An antibody Fv against ribosomal protein L7ae

The binder, an antibody Fv, covers a mostly helical surface of the 50S ribosomal protein L7ae from Acidaminobacter, where acidic and basic side chains lie among a few hydrophobic ones. Every structure and binding change described here is computed, and none is measured.

The target sequence is: MNNAFLTLLGFAQKAGKLVAGEDTVHIALKKRKVKLLIVAGDASDNTKDRANQWKASFNVELLDVLDKDTLSQAIGKSNRALIGVVDQGFATQMLKLNRAPETSESEDALVSESPLDADSMEKTGE

The starting design is: VH: EVQLVESGGGLIQPGGSLRLSCAASGLTLSLYGMSWVRQAPGKGLEWVSVIRVLGRKYYADSVKGRFTISRDNSKNTLYLQMNSLRAEDTAVYYCAREGAIGLSWGQGTLVTVSS VL: DIQMTQSPSSLSASVGDRVTITCQASQDINIFLNWYQQKPGKAPKLLIYDASNLETGVPSRFSGSGSGTDFTFTISSLQPEDIATYYCQQDRSTPWTFGQGTRLEIK

Modelled complex:
Amino acid sequence: MNNAFLTLLGFAQKAGKLVAGEDTVHIALKKRKVKLLIVAGDASDNTKDRANQWKASFNVELLDVLDKDTLSQAIGKSNRALIGVVDQGFATQMLKLNRAPETSESEDALVSESPLDADSMEKTGE
Amino acid sequence: EVQLVESGGGLIQPGGSLRLSCAASGLTLSLYGMSWVRQAPGKGLEWVSVIRVLGRKYYADSVKGRFTISRDNSKNTLYLQMNSLRAEDTAVYYCAREGAIGLSWGQGTLVTVSS
Amino acid sequence: DIQMTQSPSSLSASVGDRVTITCQASQDINIFLNWYQQKPGKAPKLLIYDASNLETGVPSRFSGSGSGTDFTFTISSLQPEDIATYYCQQDRSTPWTFGQGTRLEIK
Repeated sequence: MNNAFLTLLGFAQKAGKLVAGEDTVHIALKKRKVKLLIVAGDASDNTKDRANQWKASFNVELLDVLDKDTLSQAIGKSNRALIGVVDQGFATQMLKLNRAPETSESEDALVSESPLDADSMEKTGE
Repeated sequence: EVQLVESGGGLIQPGGSLRLSCAASGLTLSLYGMSWVRQAPGKGLEWVSVIRVLGRKYYADSVKGRFTISRDNSKNTLYLQMNSLRAEDTAVYYCAREGAIGLSWGQGTLVTVSS
Repeated sequence: DIQMTQSPSSLSASVGDRVTITCQASQDINIFLNWYQQKPGKAPKLLIYDASNLETGVPSRFSGSGSGTDFTFTISSLQPEDIATYYCQQDRSTPWTFGQGTRLEIK
């Protein structure tokens, strides 16, 4: 599961479908390009607070997983606590890989499809 | 249409307490970071406090320990509890939503702290 | 905290003049700078976000530019209704901070 997720993350990076770093992710969110946010599990409180604010503001799914070193190595970078996936296909597969291997009927899985008010997300820069 | 309407301002003596309210309509307040920004008469804008989506609260140094930001999601209302008020707290207090782009502002409520 | 230094503090200009206001951040804020207009007795109104993007309904005579630490706000041809105080504000990091304001008057 973690190995398959990290492999998929590496493929997305090679395909040019990731953005990394707080400012770069923020700009991509404003342009509505980000389909999935990933925050490192050991990210600072400020970084996690910002990621969760963005989940709400931009109506995007958020994964809080792994750690900064593991995520950074998978994408050939260093010191990256935030990653944005800018492709729906990769985002969907990454979300599937983070579901529990076997679950009861509970619908509180990591995948969410509830939309937020999209009107608050207009005015992205070009 | 999004509207933010502040209330609860007035004249109060130094050392007194006041609670400001900001009623939101056209938006679900709990989905956004919400701020208070104040403006003393004839002066510039000064950030006072924010409550973020997960409930983490931040304050300007000038108000730490005296002011408390909070919200009641069932009433879609933001609050600022102001204690131990001082003359330098005299200002128009604006409620503002932390949006995807900049701030969305209410109309403000005047707080006057005077003997 | 990121300090925002705005210049000038006040200025007078004639209708039709080009007006320029500058804003300098104490550290790199990328493009995360907003410009607000405030008329007497009113709440601030967002004019420009992300340094250069015009808010919906804002006249095209208003513009902004810059990145990093140095930002410029311009009114290409001043109109009588533009009398106001103008503020820059960074929203790169908390606490969000404002410039001290530029009071604009018509000669």

Binder residues carry H: for the heavy chain or L: for the light, and target residues have no prefix. Numbering is sequential along each chain. Each design is built on and compared with the reference, the best design so far, beginning with the starting one.

H:I101, in CDR-H3, has no steady target contact. Is a design with I to F at position H:101 predicted to bind more strongly? Yes, much more strongly, and it becomes the reference. The ring packs against K30, probably because a broad nonpolar face suits the hydrocarbon stretch of a lysine. CDR-H2 also gains contacts with N46, K48 and D49.

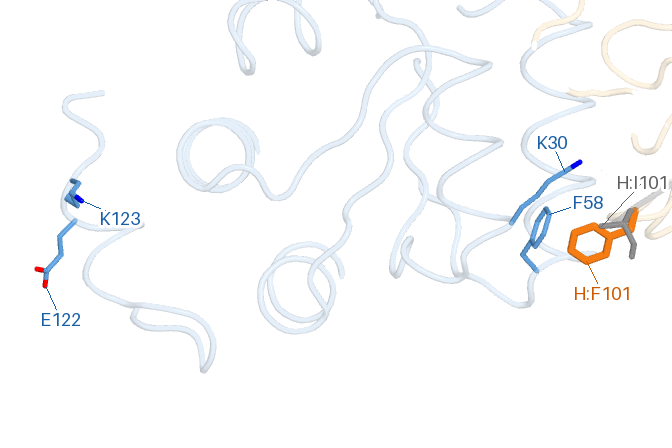
The substitution I to F at H:101 is shown near K30 and F58, with the old side chain gray, the new one orange and target residues blue. Throughout, dashed lines are the polar contacts of just the one model drawn; a bond that most other predictions lack is treated as absent in the text.

H:A100 packs against F58, and its backbone hydrogen-bonds to K30. Would A to T at position H:100 strengthen the grip? No, the predicted grip weakens. Threonine still touches F58, but the pose shifts and the K30 bond goes, along with contacts to N46 and K48. A branched side chain may be too bulky here.

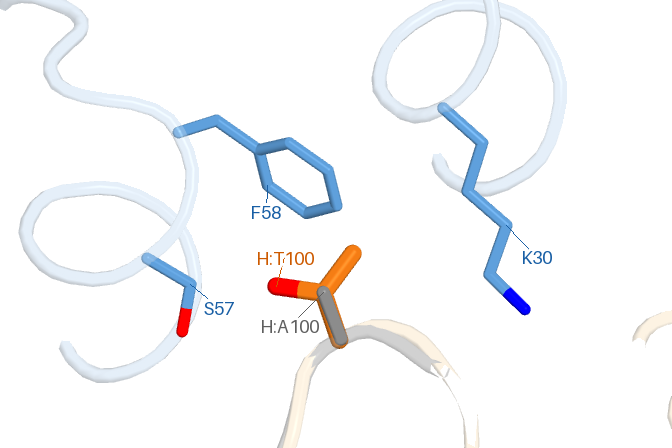
A to T at H:100 is shown with K30, S57 and F58.

H:V53, in CDR-H2, rests against Q53. Will the target be bound less tightly after V to K at position H:53? Yes, far less tightly in the prediction. No reliable pose emerges, but a long, charged side chain plausibly fits poorly where a compact one sat.

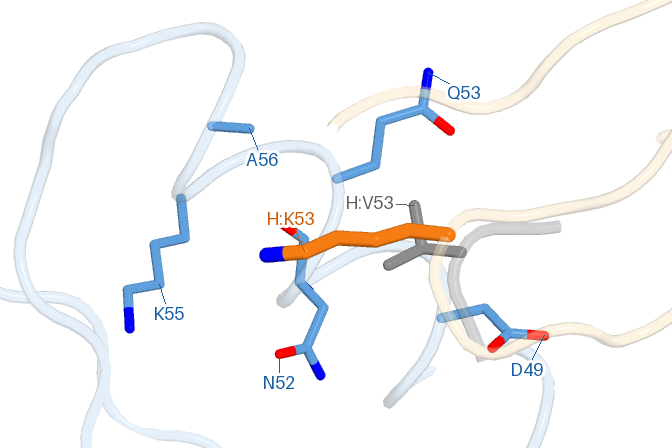
V to K at H:53 is shown with D49, N52 and Q53.

H:E98 hydrogen-bonds to Q53 through its backbone. With E to Y at position H:98, does the binder hold on as well as before? No, it is predicted to hold on far less well. The model cannot place the binder with confidence, so the cause is unclear.

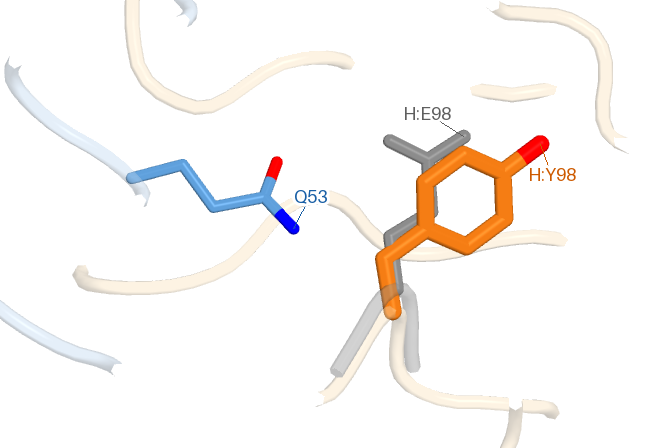
E to Y at H:98 is shown with Q53.

L:T94, in CDR-L3, makes no lasting contact with the target. Is T to Y at position L:94 predicted to strengthen or weaken binding? To weaken it greatly, leaving no dependable pose. Lost contacts cannot explain this, though the large ring might disturb the loop.

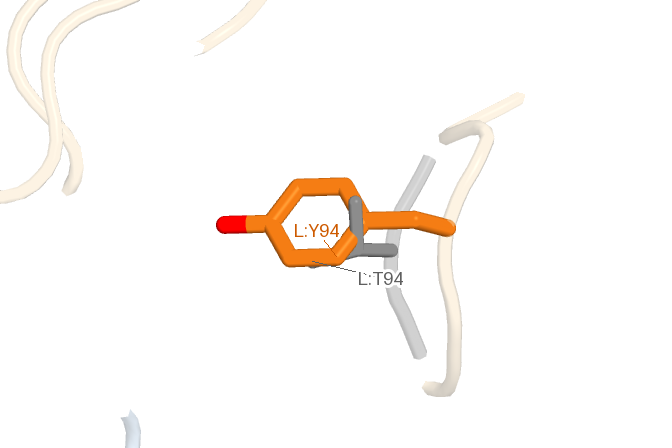
T to Y at L:94 is shown, with no target residue close enough to draw.

H:V53 and H:E98 both touch Q53, while L:D91 and L:T94 have no steady contacts. Is a design combining V to P at position H:53, E to Y at H:98, D to E at L:91 and T to N at L:94 predicted to bind more strongly? Yes, much more strongly, and all four substitutions enter the reference. In a shifted pose, H:P53 and the H:Y98 backbone keep the Q53 contacts, and L:N94 touches nothing steadily. L:E91 forms a salt bridge with K30, presumably helped by its longer reach. No single substitution can take the credit, and the tyrosine that fares badly alone is evidently tolerated in this company.

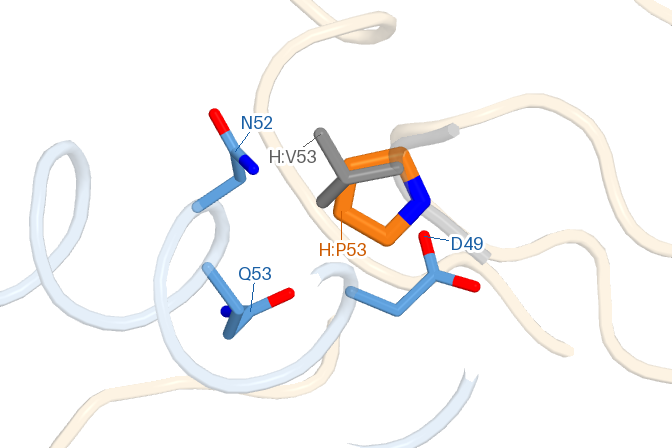
V to P at H:53 is shown with D49, N52 and Q53.

H:Y32 packs against Q53 and A56, H:L54 against K48 and D49, and H:R56 forms a salt bridge with D45, while L:S93 only grazes R50. Would Y to F at position H:32, L to S at H:54, R to Q at H:56 and S to Y at L:93 together strengthen the grip? No, the modelled grip weakens. H:F32 lies against A56 and S57, H:S54 hydrogen-bonds to D49, and H:Q56 and L:Y93 make no steady contact. Losing the leucine packing and the salt bridge may be the cost, though the effects cannot be separated.

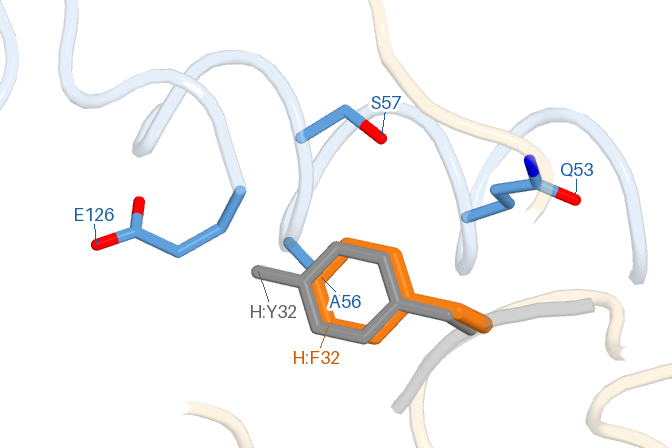
Y to F at H:32 is shown with Q53, A56 and S57.

H:A100 still touches F58 and K30. Will the target be bound less tightly after A to W at position H:100? Yes, predicted binding falls sharply, and no trustworthy pose remains. Taken with the threonine result, this suggests room for only a small side chain.

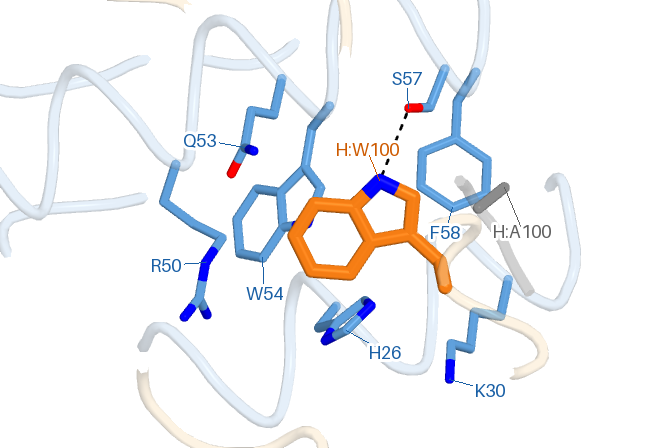
A to W at H:100 is shown with K30, W54, S57 and F58.

H:G33, in CDR-H1, makes a backbone hydrogen bond to Q53. With G to E at position H:33, does the binder hold on as well as before? No, far less well in the model. That bond survives, and contacts with N46 and Q53 are added, while L:F32 comes off K30. The contacts hardly explain so large a drop, but a charged group may be difficult to accommodate in a glycine's space.

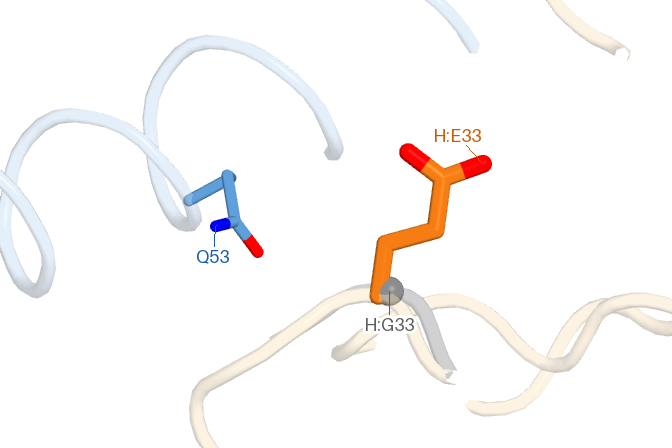
G to E at H:33 is shown with Q53.

H:Y32, H:G33 and H:Y98 all touch Q53, and L:S93 brushes R50. Are Y to S at position H:32, G to S at H:33, Y to R at H:98 and S to W at L:93 together predicted to strengthen or weaken binding? To weaken it greatly, with no credible pose. Altering so much around Q53 may spoil the fit, but no one substitution can be blamed.

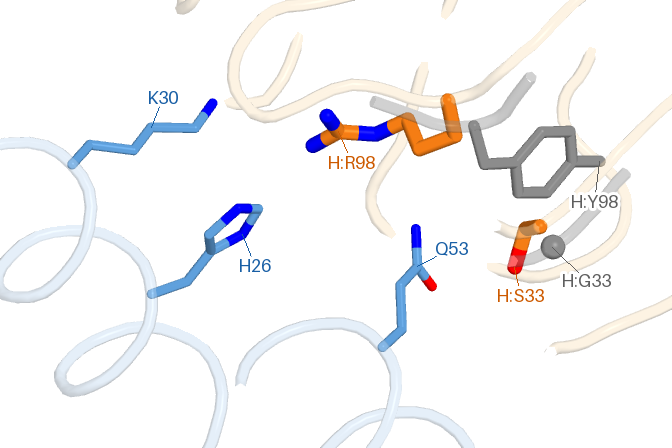
Y to R at H:98 and G to S at H:33 are shown with H26, K30 and Q53.

H:R52 packs against D49, without the salt bridge it makes in the starting design. Is a design with R to L at position H:52 predicted to bind more strongly? Yes, and it becomes the reference. Leucine keeps the packing as the pose shifts. H:R56 now forms a salt bridge with D49 and L:N94 hydrogen-bonds to Q53, although H:G33 lets go of Q53 and H:L54 of D49. Removing one arginine may free D49 to pair with the other.

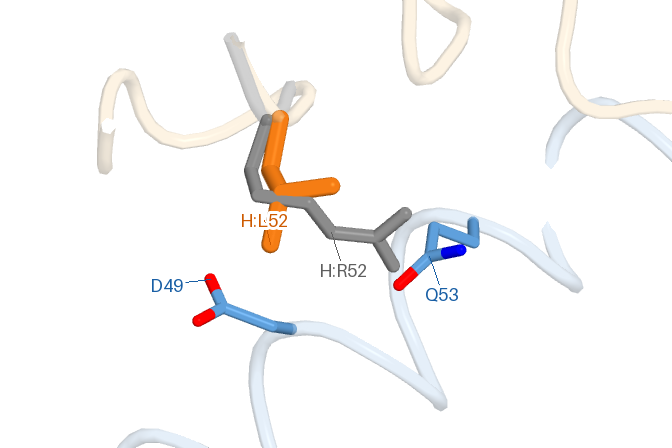
R to L at H:52 is shown with D49 and Q53.

L:F32, in CDR-L1, packs against D23, H26, I27 and K30. Would F to Y at position L:32 strengthen the grip? No, the predicted grip is far weaker. Tyrosine hydrogen-bonds to D23 and stays against H26 but leaves I27 and K30, and L:N30 and L:R92 lose their packing on D23. The hydroxyl seems to draw the ring out of a snug seat.

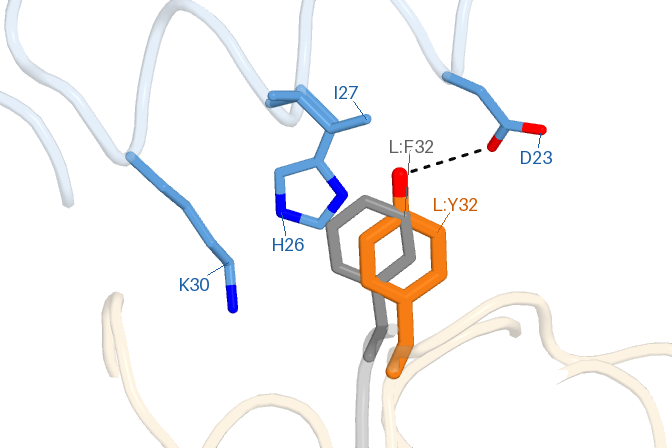
F to Y at L:32 is shown with D23, H26, I27 and K30.

H:F101 lies against K30 and F58, L:I31 grazes I27, and L:E55 has no steady contact. L:R92 forms a salt bridge with D23 and a backbone hydrogen bond to R50. Will the target be bound less tightly after F to S at position H:101, I to W at L:31, E to D at L:55 and R to H at L:92? Yes, it is predicted to be bound far less tightly, and the pose is uncertain. Removing the ring and the arginine is a likely cause, though neither is tested alone.

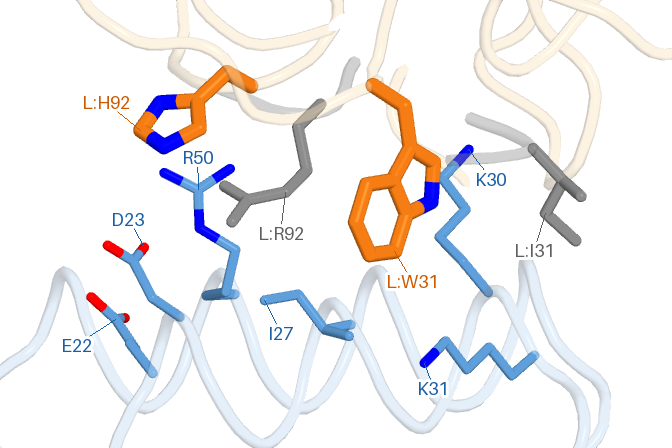
R to H at L:92 and I to W at L:31 are shown with D23, I27, K30 and R50.

L:E55, in CDR-L2, has no steady partner on the target. With E to K at position L:55, does the binder hold on as well as before? Yes, about as well in the prediction, and the reference stays unchanged. Lysine finds no partner either, which probably explains why reversing the charge matters so little.

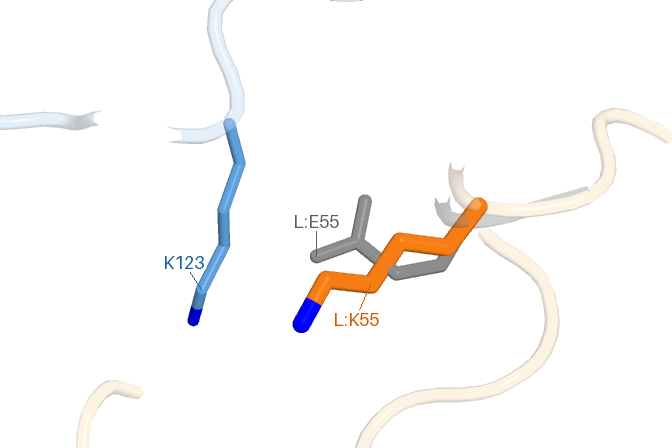
E to K at L:55 is shown with K123.

The best design overall carries H:L52, H:P53, H:Y98, H:F101, L:E91 and L:N94. It has a confidently modelled interface and is predicted to bind far more strongly than the starting design.

Its sequence is: VH: EVQLVESGGGLIQPGGSLRLSCAASGLTLSLYGMSWVRQAPGKGLEWVSVILPLGRKYYADSVKGRFTISRDNSKNTLYLQMNSLRAEDTAVYYCARYGAFGLSWGQGTLVTVSS VL: DIQMTQSPSSLSASVGDRVTITCQASQDINIFLNWYQQKPGKAPKLLIYDASNLETGVPSRFSGSGSGTDFTFTISSLQPEDIATYYCQQERSNPWTFGQGTRLEIK

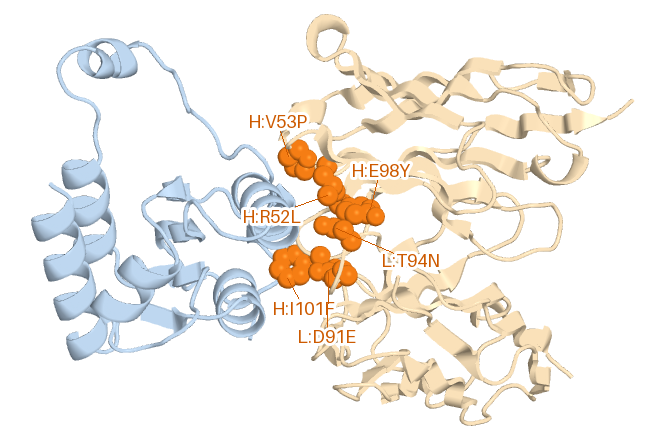
The whole final complex is shown with the target pale blue, the binder pale orange and the side chains that differ from the start as orange spheres.

The predictions favor a binder that surrounds K30, with phenylalanines at H:101 and L:32 packing against it and acids at L:50 and L:91 meeting its charge. Those rings also cover F58 and the D23, H26 and I27 patch, respectively. The favored design pairs the target's acids with arginines: L:R92 with D23, H:R56 with D49, and H:R97 with D117 and D119. Along the helix from K48 to Q53, it places leucines at H:52 and H:54, a compact proline at H:53 and a hydrogen-bonding asparagine at L:94.

The predictions also favor keeping alanine at H:100 and glycine at H:33. They disfavor lysine at H:53, tyrosine at L:94 and a hydroxyl on the L:32 ring, even though it adds a hydrogen bond. Tyrosine at H:98 is disfavored when introduced alone and tolerated alongside its companion substitutions.